User: The target is a glycosyltransferase family 2 protein from Bacteroidaceae, and the binder is a nanobody.

Target: MNTPLVSIIIPAYNATEYIEAMLDCIIGQTYKNIEVILINDGSTDDTLDKIQKYASLDSRIVVLDVPNGGVSHARNLGIKRAKEENLLFFFDSDDIVDAYAVEHCINYMASNHTPCGHLWV

Starting nanobody: QVQLQESGGGLVQAGGSLRLSCAASGSISSLEFMDWDRQAPGKQRELVATIYQSGSIEYADSVKGRFTISRDNAKNTVYLQMNSLKPEDTAVYYCNAYERITERFLKGYWGQGTQVTVSS

What is the site like?

Expert: It combines a target strand, I61 to V66, and its neighboring loops with a helical face bearing S72, H73, N76, L77, K80 and R81. The nanobody's CDR3 pairs with the strand backbone to backbone, while CDR1, CDR2 and framework residues meet the helix. All structures and outcomes here are computed predictions, with no experimental measurement behind them. Numbering is sequential along each chain rather than by an antibody scheme.

User: Call the best design so far the template. Binder Y98, in CDR3, rests against target L77. Would Y98→R be preferred over the starting template?

Expert: No, the template is predicted to bind better. The variant cannot be placed reliably, but a positive charge probably suits the nonpolar leucine poorly.

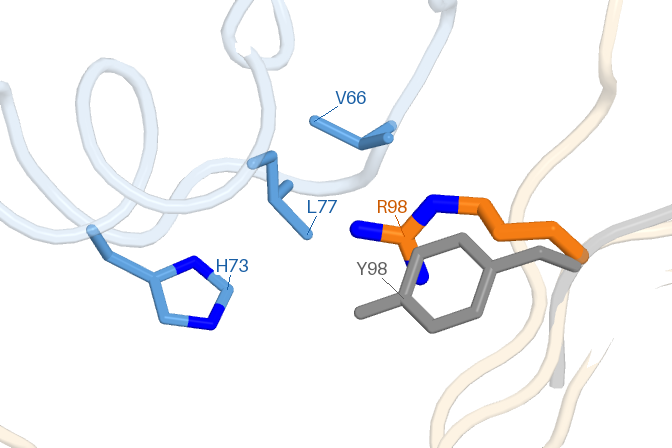
Y98→R laid onto the earlier design's pose near target V66, H73 and L77, with the old side chain gray, the new one orange and target residues blue. The close-ups each come from a single predicted structure, whose polar contacts are dashed; the text counts only contacts that most of the models share.

User: Binder R104, in CDR3, hydrogen-bonds to the backbone of target A55 and I61, touches S59 and V62, and pairs its backbone with V63. What happens with R104→N?

Expert: Predicted binding improves, and this becomes the template. Asparagine keeps the pairing and hydrogen-bonds to the backbone of target S59 and I61. Its short amide may be easier to hold in place than a flexible arginine.

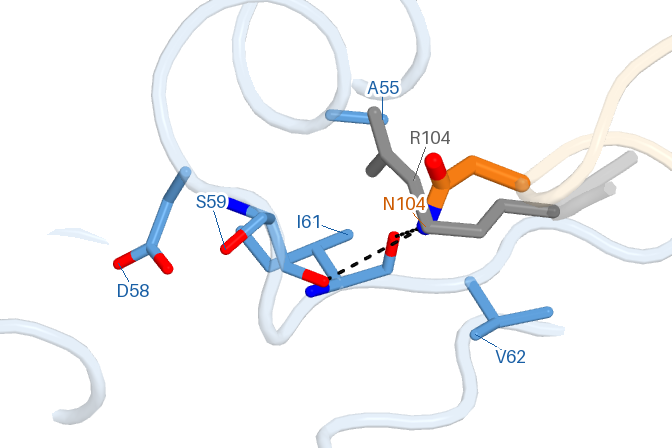
R104→N with target A55, D58, S59, I61 and V62.

User: Given those bonds from binder N104 to target S59 and I61, is N104→V a stronger binder or a weaker one?

Expert: A much weaker one in the predictions, with no dependable pose. Valine's side chain cannot hydrogen-bond, and its branching may fit poorly here.

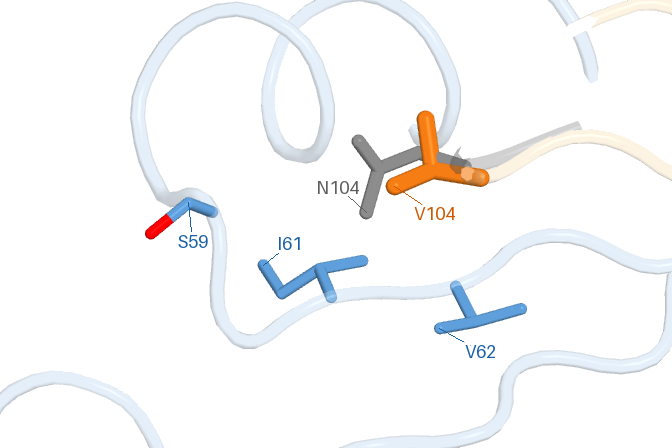
N104→V with target S59, I61 and V62.

User: In CDR3, R100 sits near the like charge of target R81, and G108 pairs with the backbone of target D65. Does R100→D + G108→N make the binder stickier?

Expert: No, it is predicted to be far less sticky. Its placement is uncertain. A side chain at 108 might disturb the pairing, but neither mutation can be blamed alone.

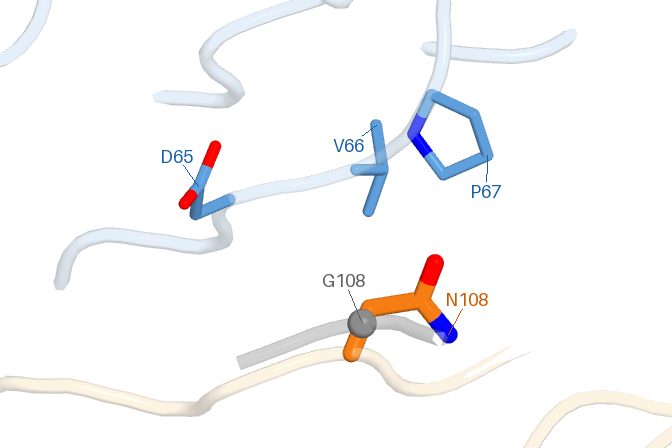
G108→N with target D65, V66 and P67.

User: Binder F33, in CDR1, has no stable target contact in this template. Would F33→L be preferred?

Expert: No, the template is expected to bind better. Leucine only grazes target R81, and binder Y98 loses target V66. The ring may help support neighboring side chains.

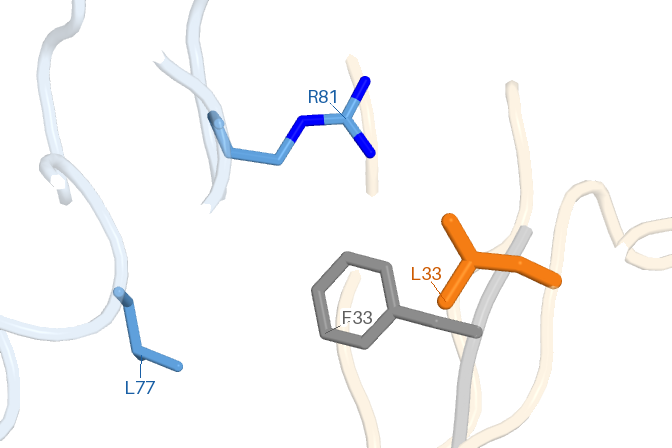
F33→L with target L77 and R81.

User: Binder Y98 lies against target V66 and L77 here. What happens with Y98→W?

Expert: Modelled binding gets weaker. Tryptophan keeps those contacts and adds target L64, but binder D37 loses its hydrogen bond to target H73. The larger ring may shift the surrounding interface.

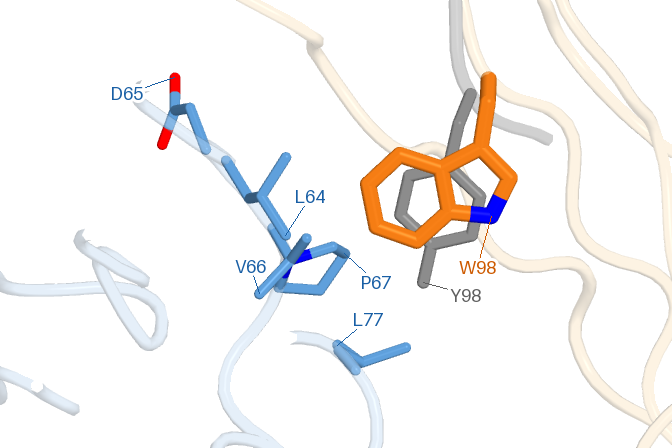
Y98→W with target L64, D65, V66, P67 and L77.

User: Binder Y52, in CDR2, just brushes target K80. Is Y52→T stronger or weaker than the template?

Expert: Weaker, by prediction. Threonine makes no lasting contact. Binder F105 gains target Q52, but binder T50 loses its hydrogen bond to target K80 and binder Y98 loses target V66, suggesting that the tyrosine helps position other residues.

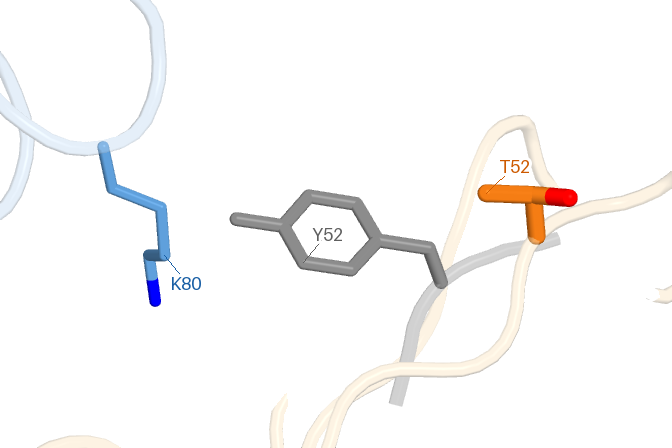
Y52→T with target K80.

User: Binder F105, in CDR3, lies across target V63 and D65. Does F105→Y make it stickier?

Expert: Yes, it is predicted to be much stickier, and it becomes the template. The ring keeps its contacts and gains a hydrogen bond to target D65. A hydroxyl probably suits the edge of this carboxylate better than a wholly nonpolar side chain.

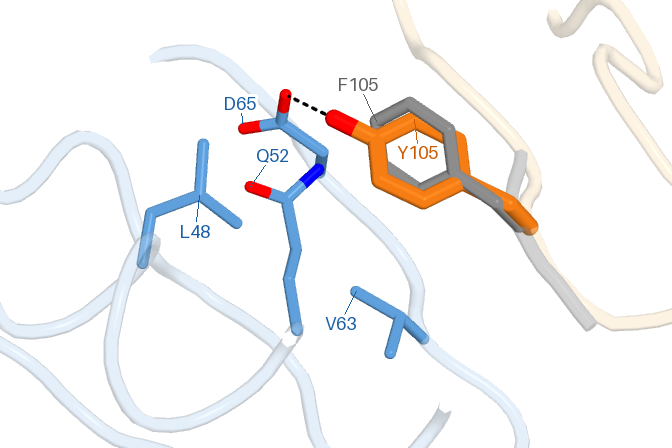
F105→Y with target L48, Q52, V63 and D65.

User: Binder F33 now touches target K80, while L106 in CDR3 touches target L64 and pairs with the backbone of V63 and D65. Would F33→W + L106→I be preferred?

Expert: Yes, it is computed to bind better, and both mutations carry forward. Tryptophan spans target K80 and R81, while isoleucine preserves leucine's contacts. Target K80 switches its salt bridge from binder D35 to E58, and binder N104 regains a bond to target I61. The broader ring may cover the long basic side chains better, though the mutations' contributions cannot be separated.

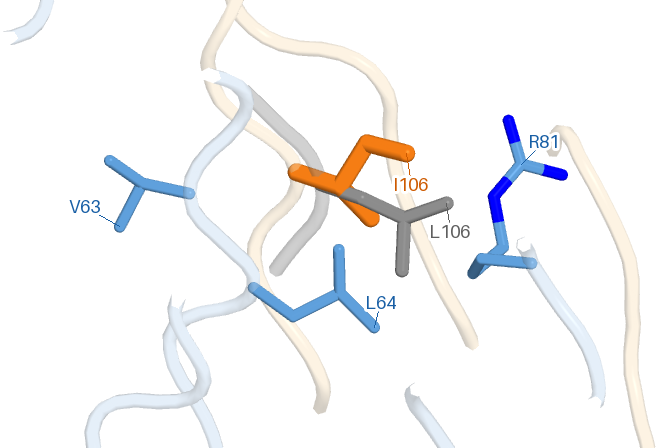
L106→I with target V63, L64 and R81.

User: Binder T50, in CDR2, touches and hydrogen-bonds to target K80. What happens if we go with T50→W?

Expert: Predicted binding improves, making this the template. W50 lies against target K80, binder W33 trades K80 for target L64, and framework L47 gains target N76 and L77. More extensive nonpolar contact seems to outweigh the lost hydrogen bond.

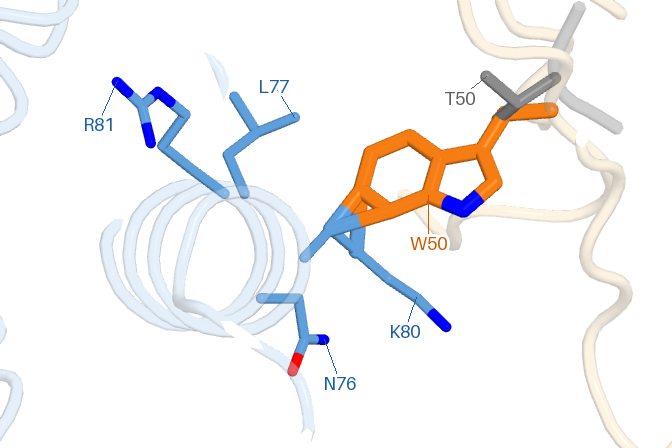
T50→W with target N76, L77, K80 and R81.

User: Binder N104 bonds to the backbone of target S59 and I61. Which describes N104→I, stronger or weaker?

Expert: Weaker, as modelled. Isoleucine retains the pairing with target V63 and touches A55, which apparently does not make up for removing an amide beside polar backbone groups.

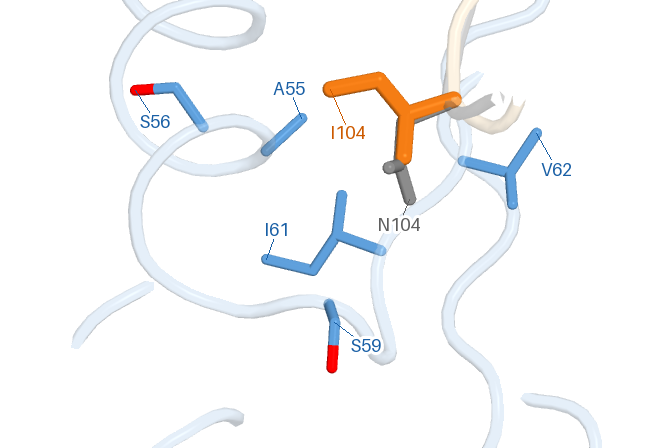
N104→I with target A55, S56, S59, I61 and V62.

User: Binder W33 contacts target L64 and R81, and binder N104 has those same bonds. Does W33→Y + N104→F make it stickier?

Expert: No, it is expected to be less sticky. Tyrosine only skims target K80 and R81, while phenylalanine meets A55 and S56 and keeps the V63 pairing. Binder E32 gains a salt bridge to target R81 and binder Y105 reaches target Q52, but binder E58 and Y98 lose target K80 and V66, respectively. Either the smaller ring or the missing amide could be responsible.

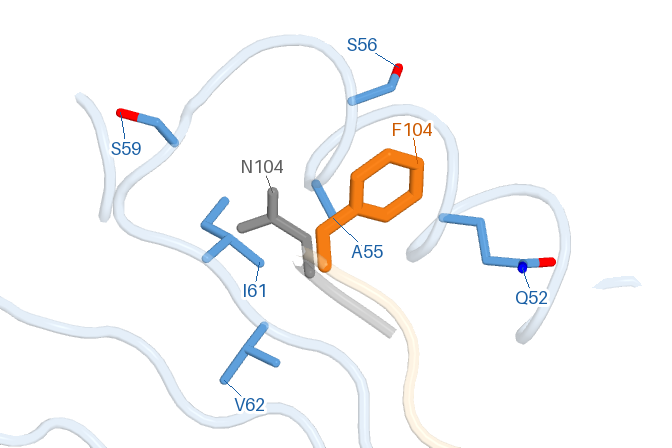
N104→F with target Q52, A55, S56, S59, I61 and V62.

User: Binder Y52 now hydrogen-bonds to the backbone of target K80. Binder I106 pairs with the strand and touches target L64 and R81. Would Y52→E + I106→D be preferred?

Expert: No, the predictions favor the template. Aspartate keeps the pairing and the L64 contact and forms a salt bridge with target R81, but glutamate finds no consistent partner and binder W33 loses target L64. The new charge pair may not repay the loss of nonpolar surface, though neither mutation is isolated.

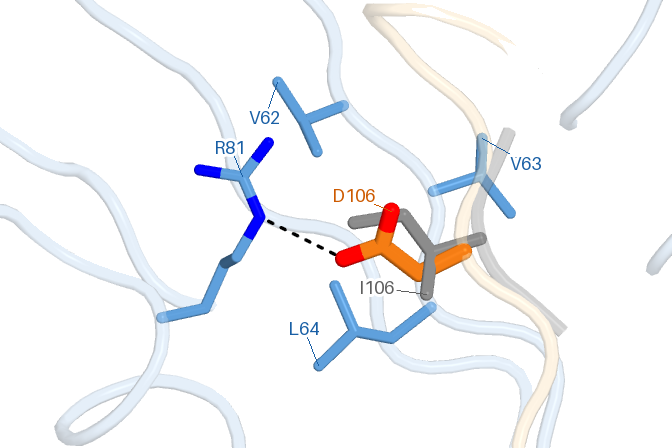
I106→D with target V62, V63, L64 and R81.

User: Binder Y98 still sits against target V66 and L77. What happens with Y98→L?

Expert: Computed binding weakens. Leucine hardly reaches V66, and binder W33 loses target L64. Binder Y52 touches target K80 instead of bonding to its backbone, and binder D37 settles against target H73. Leucine is probably too short to fill this space.

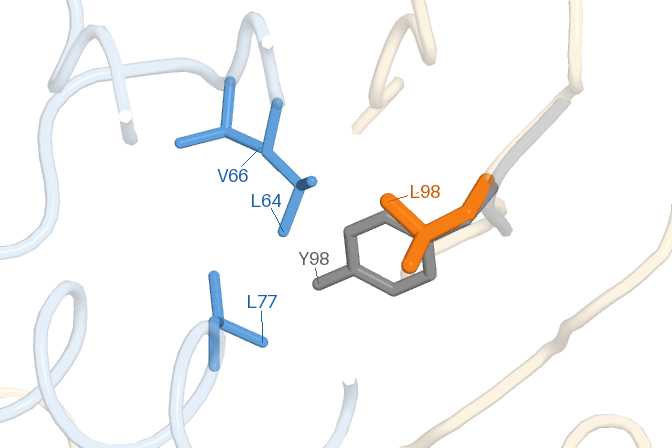
Y98→L with target L64, V66 and L77.

User: Binder R100 remains near target R81. Is R100→A stronger or weaker?

Expert: Neither; it is predicted to bind equivalently, so the template stays. Alanine makes no persistent contact, which suggests that the neighboring positive charges cost little.

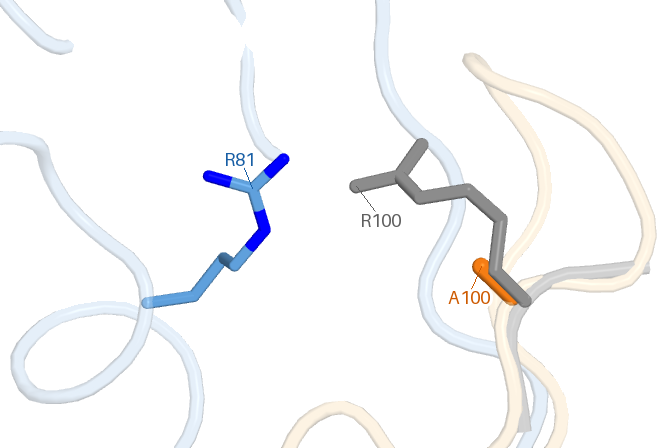
R100→A with target R81.

User: Binder Y105 covers target V63 and D65 and hydrogen-bonds to D65. Does Y105→T make it stickier?

Expert: No, about equally sticky by prediction, and the template keeps tyrosine. Threonine lightly touches target Q52, V63 and D65, while binder N104 exchanges its bonds to target S59 and I61 for contact with A55. These contacts do not explain the tie. The shared hydroxyl may matter, but the ring and its bond to D65 appear dispensable here.

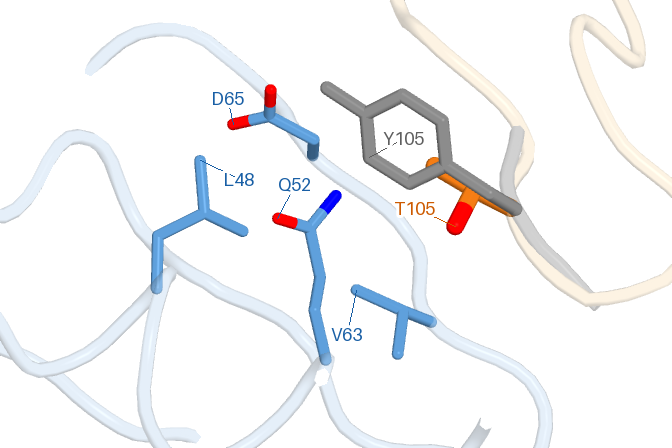
Y105→T with target L48, Q52, V63 and D65.

User: With binder Y98 against target V66 and L77, would Y98→W be preferred over the current template?

Expert: No, the template is predicted to bind far better. Tryptophan retains those contacts, but binder W33 loses target L64 and binder L47 loses target H73. With tryptophans already at 33 and 50, there may be less room for extra bulk.

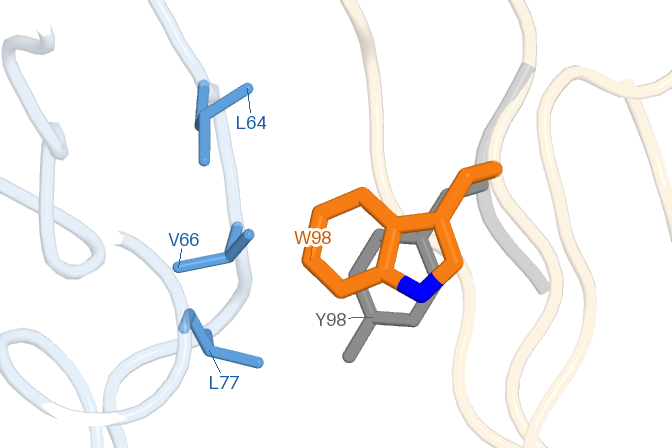
Y98→W with target L64, V66 and L77.

User: Which design is best overall?

Expert: The one carrying F33→W + T50→W + R104→N + F105→Y + L106→I. It is predicted to bind far better than the start, and its interface is modelled with confidence.

Its sequence: QVQLQESGGGLVQAGGSLRLSCAASGSISSLEWMDWDRQAPGKQRELVAWIYQSGSIEYADSVKGRFTISRDNAKNTVYLQMNSLKPEDTAVYYCNAYERITENYIKGYWGQGTQVTVSS

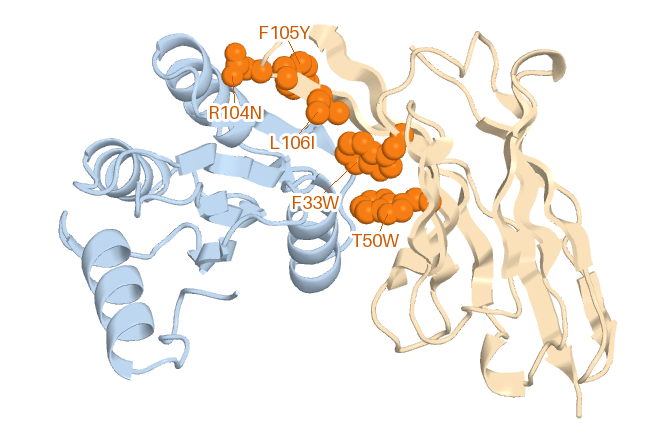
The whole final complex, with the target pale blue, the binder pale orange and side chains that differ from the start as orange spheres.

User: What does this target want from a binder?

Expert: The predictions favor a CDR3 whose backbone at 104, 106 and 108 pairs with target V63 and D65, with binder K107 forming a salt bridge to D65. Along that stretch they prefer asparagine's short amide at 104 and a hydroxyl-bearing residue at 105, where tyrosine beats phenylalanine and threonine later matches tyrosine. Isoleucine at 106 and glycine at 108 belong to the best design, although neither position is changed alone.

Toward the helix, they favor aromatic binder residues: tryptophan at 33 and 50 around target L64, K80 and R81, tyrosine at 52 beside K80, and tyrosine at 98 against V66 and L77. Binder E58 pairs with the charge of target K80, while framework D37, Q44, R45, L47 and W110 hold the region around target S72 and H73.

They disfavor hydrophobic residues at 104, smaller ones at 33 or 52, and a larger, smaller or positively charged one at 98. Neither design that adds acidic residues near target K80 and R81 improves predicted binding, and removing the charge at 100 makes little difference. A new contact has to be weighed against what it displaces elsewhere.